Mutating a minibinder against a Caulobacter acyl-CoA thioesterase

The target is an acyl-CoA thioesterase from a Caulobacter species.

Target sequence: MAKPVPERLELASYFLTFETAPRFGDLDPLRHLNNAALVRIYEDARVRFLDGSGVREAWEPHCRFVVAEMAIQYLAEGGYPDPLSVGSGVLRIGRSSFTLAQGLFQNGRCIGVGDTTLVYVDTAAEAPRALPATARARLHATTMRVGFIQPAARSPDARTSETDFENA

Starting minibinder sequence: MDNEIEIPVNEEGDILRVEIEQGKNEDFVRLIFSLNGEEEGLYEGTKKEVRELVLDFLREHFSEEEREEILEEILDFLKEYFA

Backbone model:
Amino acid sequence: MAKPVPERLELASYFLTFETAPRFGDLDPLRHLNNAALVRIYEDARVRFLDGSGVREAWEPHCRFVVAEMAIQYLAEGGYPDPLSVGSGVLRIGRSSFTLAQGLFQNGRCIGVGDTTLVYVDTAAEAPRALPATARARLHATTMRVGFIQPAARSPDARTSETDFENA
Amino acid sequence: MDNEIEIPVNEEGDILRVEIEQGKNEDFVRLIFSLNGEEEGLYEGTKKEVRELVLDFLREHFSEEEREEILEEILDFLKEYFA
């Protein structure tokens, strides 16, 4: 299994961060966070991303996002009771869908990553629907926090301080 | 070098625009696809994933018959961009 690219392993690469605490019942018999608990933690952070990104406000009547796919990589064991941080940011925006990248962190270390693809569906028609322009704009504003080099019309401005978007 | 290309994609005169941005980490890229001025896709990934990112977009928007020529034009543009 290929290792995630370095940007996935840094909390600062994610647009939004959600902090939570593990529960004792989340532990397996070896006192590590179990896989089912991690799925729940990613899910909770995903719901908070939808709220914090403002994309939920752009939903049309009878339409919603549904999860079509989730892929998780387990990189290190998590523990209890130290707090967890989940970073979330958009990787892909298609016609009717987007992919959310998430990273799970504890004690400054990435212990896992997860990718979730959500599809915008018209529940009355029971079919995918194109993202509304407002939803697309909100998702575009919440992509991963990496600087991009653009072609310069003039001499490059060597601004080396990374100006990241602030966490919401 | 231009970071975008415009491609006529059918007899009706629809125009596909493909824009690429490269991250400070040279492996990370963003592709933006627009049809007739409307954004239809935004895909982020690595340089090694670029071919698959393009194919993912084209499969969603074009038939197998339409995709072959469009794919070649996009890949030729990207090869020159990364040269």

All structures and binding outcomes here come from computation, and none from experiment.

The first step, G41A/E44Y/E60I, is predicted to diminish binding. It changes two sites on the binder's fourth strand and one on its first helix. Neither version has a reliable placement on the target, so contacts cannot explain the loss. The starting design remains the parent sequence, the best so far and the base for each new step.

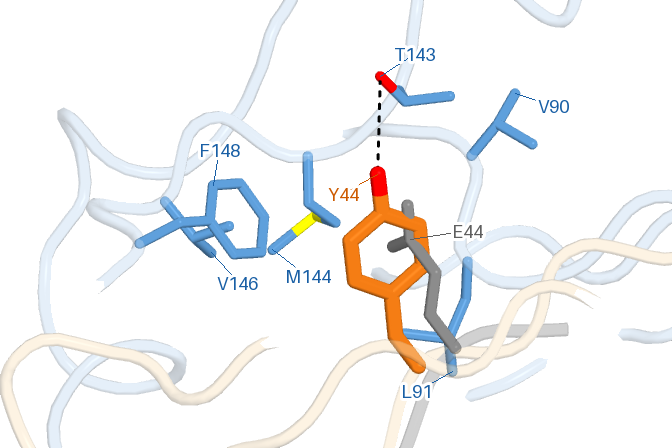
E44Y near target Leu91, Thr143 and Phe148, with the old side chain in gray, the new one in orange and target residues in blue. Dashes in these pictures mark polar contacts in a single prediction; the description keeps to bonds found in a majority of the models.

K24E/L42V/E44D is predicted to be harmless. It reverses a loop charge and shortens two side chains on the fourth strand, but the binder's position stays uncertain. With no gain, the mutations are not kept.

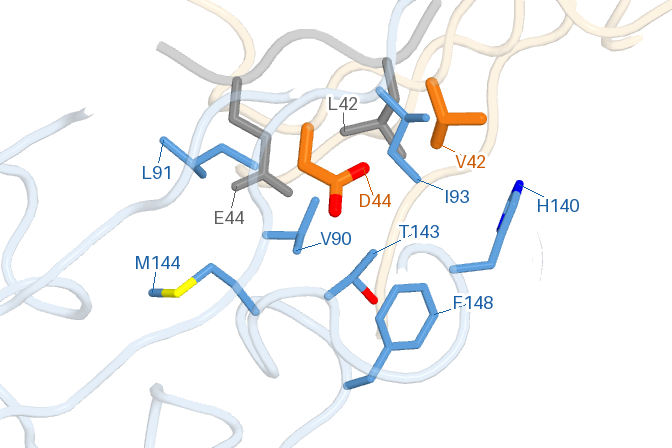
L42V and E44D with target Leu91, Ile93, His140 and Thr143.

For R30W/L42H/L53F, the predicted effect is harmful. Rings enter the third strand, fourth strand and first helix together. No dependable binding mode emerges, and the loss cannot be traced to any one of them.

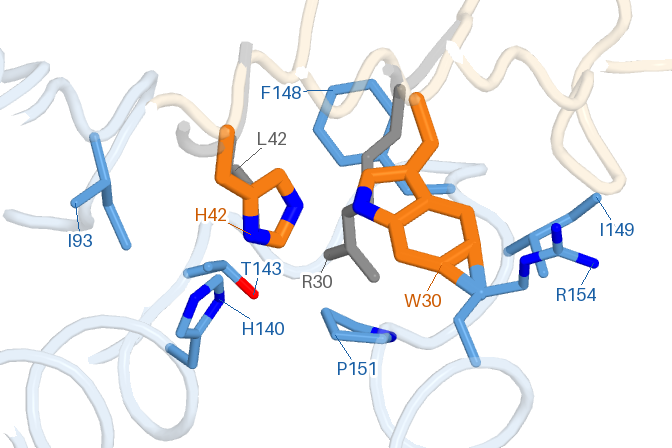
L42H and R30W with target Ile93, His140, Thr143 and Phe148.

K24M alone is predicted to diminish binding. A loop lysine gives way to an uncharged side chain of similar length, but the docking is too doubtful to suggest why this matters.

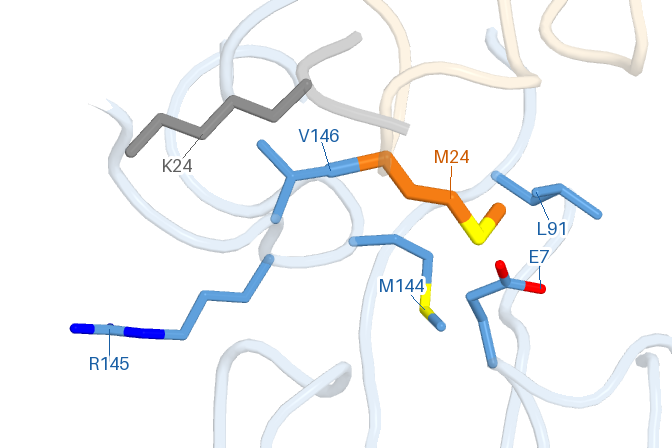
K24M near target Glu7, Leu91 and Val146, with the old binder overlaid on the new pose.

The next step, F28N/E39D/H61I, is predicted to be harmful. It removes an aromatic ring from the third strand, shortens an acid on the fourth and makes a first-helix site more hydrophobic. There are no trustworthy contacts to compare.

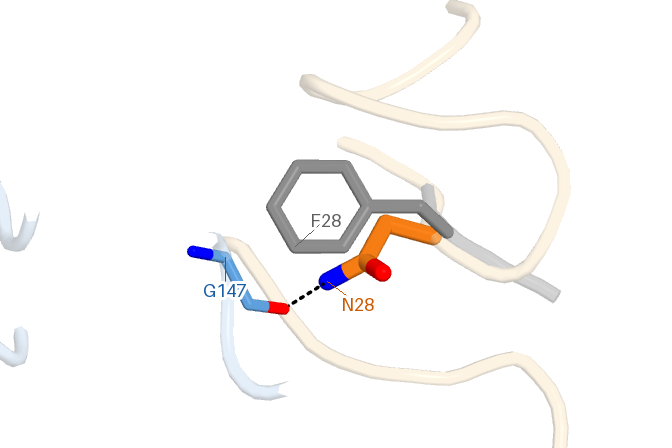
F28N near target Gly147, with the old binder overlaid on the new pose.

With D2S, predicted binding is essentially unchanged. Removing this charge near the binder's N-terminus leaves the placement unresolved, and the parent sequence stands.

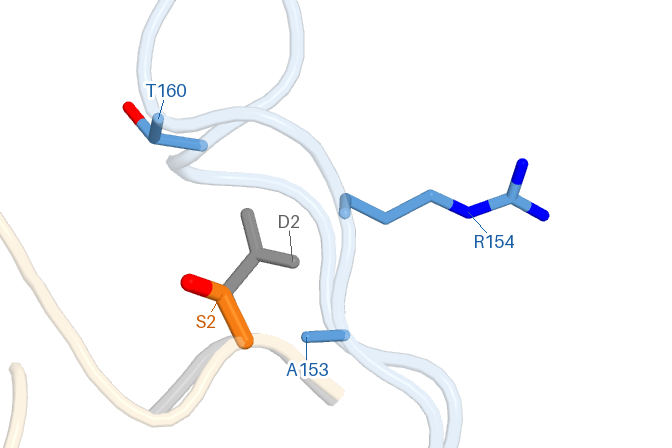
D2S near target Ala153, Arg154 and Thr160, with the old binder overlaid on the new pose.

T46A is predicted to diminish binding. The fourth strand loses a branched, hydroxyl-bearing side chain, although no reliable interface exists to account for the result.

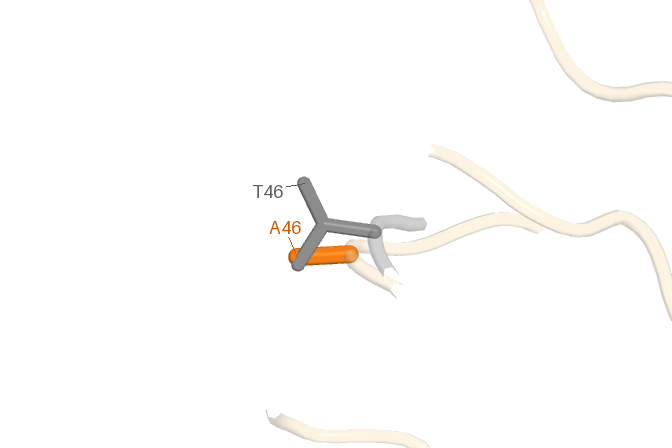
T46A with the old binder overlaid on the new pose and no target residue near enough to draw.

E21F/G23S/K47R is predicted to boost binding greatly and becomes the parent sequence. The binder now has a credible position on the target. Its Phe21, on the second strand, rests against target Phe148, and Ser23 in the following loop hydrogen-bonds to target Glu7. The binder's Arg47, also in a loop, makes no lasting contact. An aromatic ring suits a phenylalanine partner better than a charged glutamate does, and serine offers a hydroxyl that glycine lacks. Both are plausible contributors, but neither is tested alone.

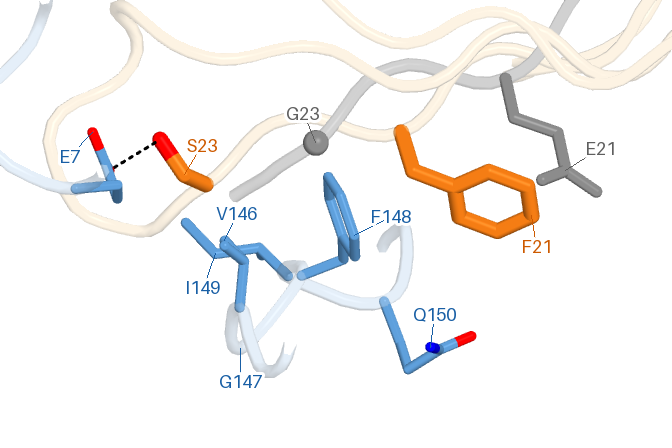
E21F and G23S with target Glu7, Gly147, Phe148 and Ile149.

F28K/E44Y/H61I is predicted to be very harmful. In the parent sequence, binder Phe28 lies against target Val5, Glu7, Leu91, Val146 and Phe148, a mostly hydrophobic patch. Lysine forms a salt bridge with Glu7 but gives up the rest. Binder Tyr44 keeps the backbone pairing and packing with target Leu91 while trading Phe148 for Thr143, and binder Ile61 touches target Arg95 as histidine did.

The binder also shifts. Among other changes, its Lys24 and Glu39 reach target Ile149 and His140, while its Ser23 and Arg30 lose hydrogen bonds to target Glu7 and Thr143. Uncovering the hydrophobic patch is a likely cost, though the three mutations cannot be separated. The parent sequence is retained.

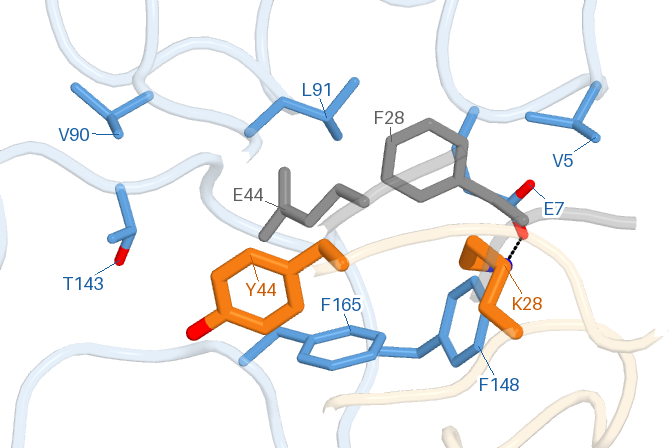
E44Y and F28K with target Val5, Glu7, Leu91, Thr143 and Phe148.

E44S on its own is predicted to be helpful and is carried forward. Binder Glu44 already pairs backbone to backbone with target Leu91, on a target strand, and leans on Leu91 and Phe148. Serine lets go of Phe148, keeps the Leu91 contacts, and adds hydrogen bonds to the Leu91 backbone and, through backbone, with target Arg92. A short hydroxyl side chain probably fits this strand pairing better than a long acid beside hydrophobic residues. Elsewhere, binder Arg30 moves its hydrogen bond from target Thr143 to the backbone of Met144, and binder Phe28 slips off target Val5.

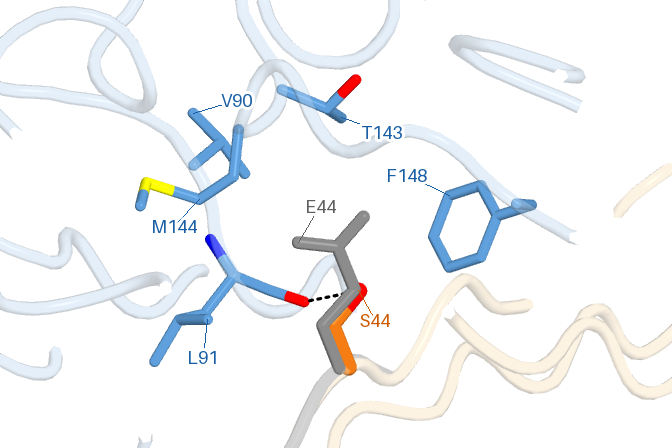
E44S with target Val90, Leu91, Thr143, Met144 and Phe148.

N25S/T46A/H61N is predicted to boost binding, giving a new parent sequence. The mutated sites say little about why. Binder Ser25 hydrogen-bonds to target Glu7 just as asparagine did, Ala46 only grazes the target Val5 that threonine rested on, and position 61 remains at the fringe of target Arg95.

The gains appear elsewhere. Binder Lys24 pairs its backbone with target Gly147, binder Asp27 settles against target Pro6, and binder Phe28 regains target Val5. Smaller side chains may let this region sit closer. T46A was predicted to be harmful alone in the starting design, so it either depends on context or is outweighed by its companions.

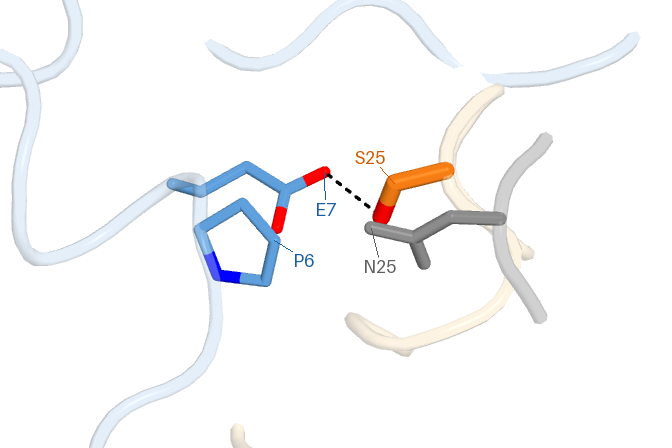
N25S with target Pro6 and Glu7.

E39K/E49G/E73P leaves predicted binding about level and is not adopted. Binder Glu39 hydrogen-bonds to target His140, whereas lysine merely brushes His140 and Arg136 on that target helix. A new salt bridge between binder Asp56 and target Arg92 may compensate. Binder positions 49, in a loop, and 73, in the second helix, have no persistent target contact before or after.

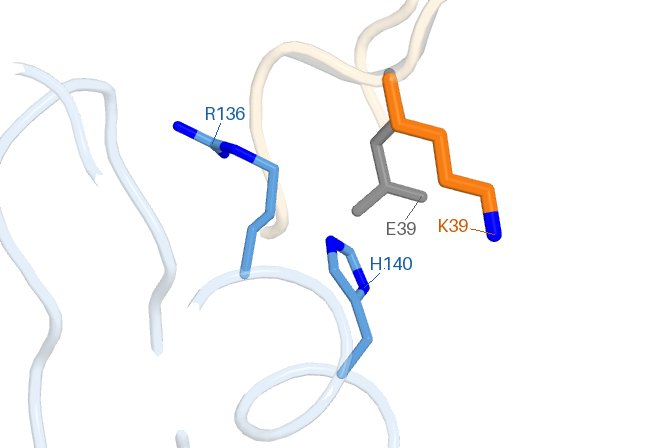
E39K with target Arg136 and His140.

E6R/E40Q/L42Y is predicted to be harmless, with no gain to carry forward. Binder position 6, on the first strand, stays clear of the target. Binder Leu42 pairs its backbone with target Ile93 and nestles against Ile93, His140 and Thr143. Tyrosine preserves all of this and also reaches target Leu91, suggesting room for a ring. Binder Gln40 loses the backbone hydrogen bond that glutamate had with target Arg136, while binder Glu39 gains a salt bridge to that arginine and packs against target His140. Binder Lys24 and Arg30 lose their bonds to the target backbone, and binder Ser44 its packing on target Leu91. The gains and losses appear to cancel.

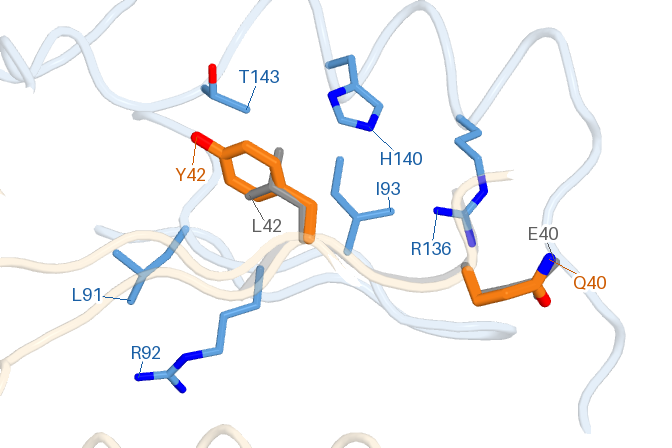
L42Y and E40Q with target Leu91, Ile93, Arg136, His140 and Thr143.

R30I is predicted to diminish binding sharply and is dropped. Binder Arg30, on the third strand, both lies against target Phe148 and hydrogen-bonds to the backbone of target Met144. Isoleucine keeps only the Phe148 contact. Arginine's long reach and polar tip therefore seem to matter. The hydrogen bond may not be the whole explanation, since the previous step loses it with no net predicted penalty.

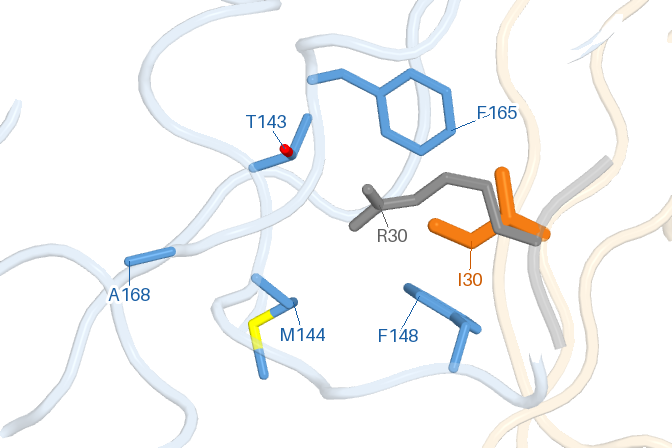
R30I with target Thr143, Met144 and Phe148.

F21W makes little predicted difference, so phenylalanine stays. Both rings sit against target Phe148 and Pro151. The site appears to accept a larger aromatic, but the extra surface finds no new partner.

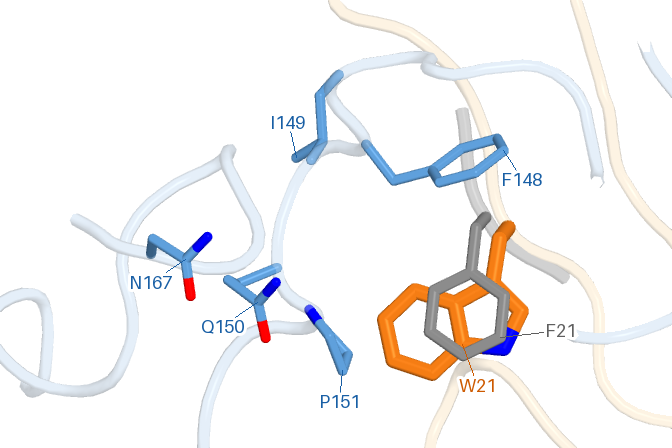
F21W with target Phe148, Ile149 and Pro151.

D27H/F28E/E40R is predicted to be harmful and is not kept. Binder His27 retains aspartate's contacts with target Val5 and Pro6 and adds a hydrogen bond to target Glu7. Binder Glu28 still touches target Val5 and Phe148, but abandons Leu91 and Val146 and brings a negative charge close to Glu7. Binder Arg40 lacks the backbone hydrogen bond with target Arg136. Binder Ser23 exchanges its bond to target Glu7 for contact with Phe148, and binder Lys24 and Arg30 lose their bonds to the target backbone. Repulsion and poorer packing at position 28 are a reasonable explanation, although that mutation is not isolated.

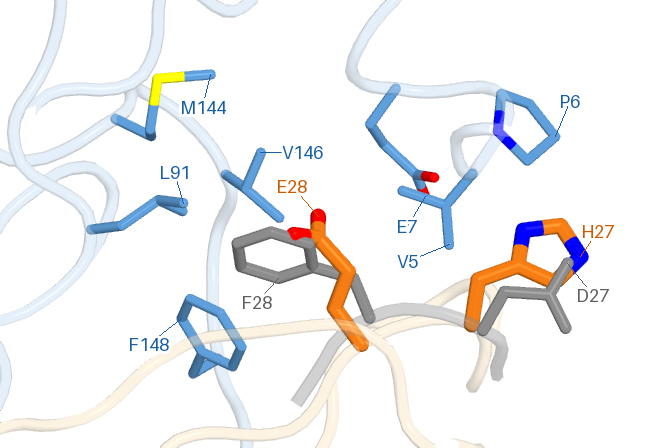
F28E and D27H with target Val5, Pro6, Glu7, Leu91, Val146 and Phe148.

E19K is predicted to be harmless and is left out. Neither side chain at this site on the binder's second strand engages the target consistently, which fits the indifference to charge.

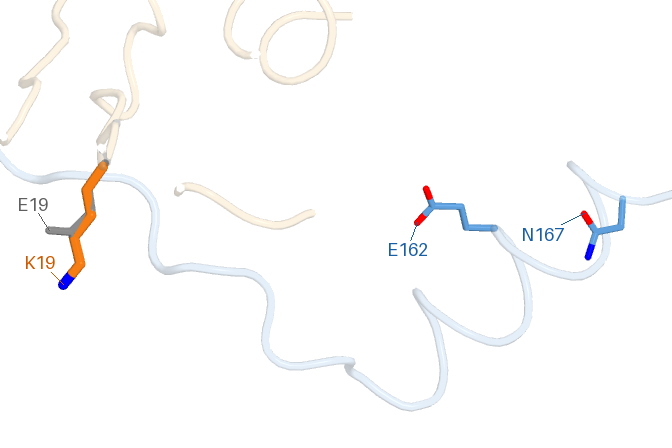
E19K with target Glu162 and Asn167.

The best design overall is the parent sequence carrying E21F/G23S/N25S/E44S/T46A/K47R/H61N. It is predicted to bind far better than the starting design, through a confidently modelled interface.

Final sequence: MDNEIEIPVNEEGDILRVEIFQSKSEDFVRLIFSLNGEEEGLYSGARKEVRELVLDFLRENFSEEEREEILEEILDFLKEYFA

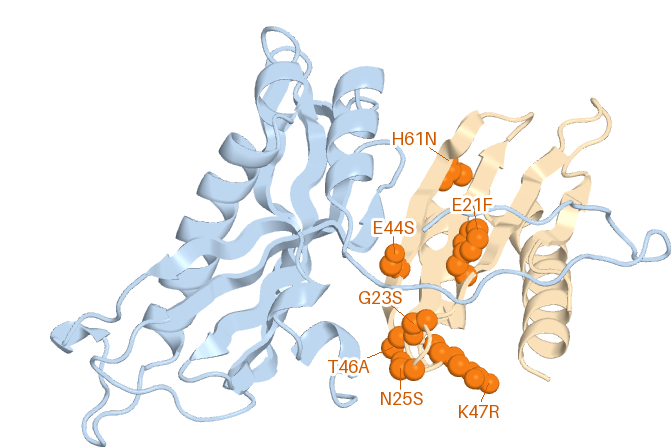
The final complex, with the target in pale blue, the binder in pale orange and side chains that differ from the start as orange spheres.

For this target, the predictions favor hydrophobic cover around its Phe148, supported by backbone pairing. Binder position 21 takes phenylalanine or tryptophan against target Phe148 and Pro151. Binder position 28 is best left as phenylalanine across target Val5, Leu91, Val146 and Phe148, and position 30 as arginine, reaching past Phe148 to the target Met144 backbone. Serines at binder positions 23 and 25 supply hydrogen bonds to target Glu7, while binder Gln22 and Lys24 pair their backbones with target Ile149 and Gly147.

The binder's fourth strand pairs with target Leu91 and Ile93, with a small serine favored at 44 and leucine or tyrosine accommodated at 42. Binder Glu39 and Glu40 meet target His140 and Arg136, though the acids seem replaceable. Binder Tyr43, Leu53 and Glu60 cover the stretch from target Arg92 to Ser96.

The predictions argue most directly against replacing binder Arg30 with a shorter hydrophobic residue such as isoleucine. They also discourage polar or charged residues at binder position 28, with the caveat that each is tried only alongside other mutations. Charge swaps at binder sites without target contacts, such as 19, offer no predicted benefit.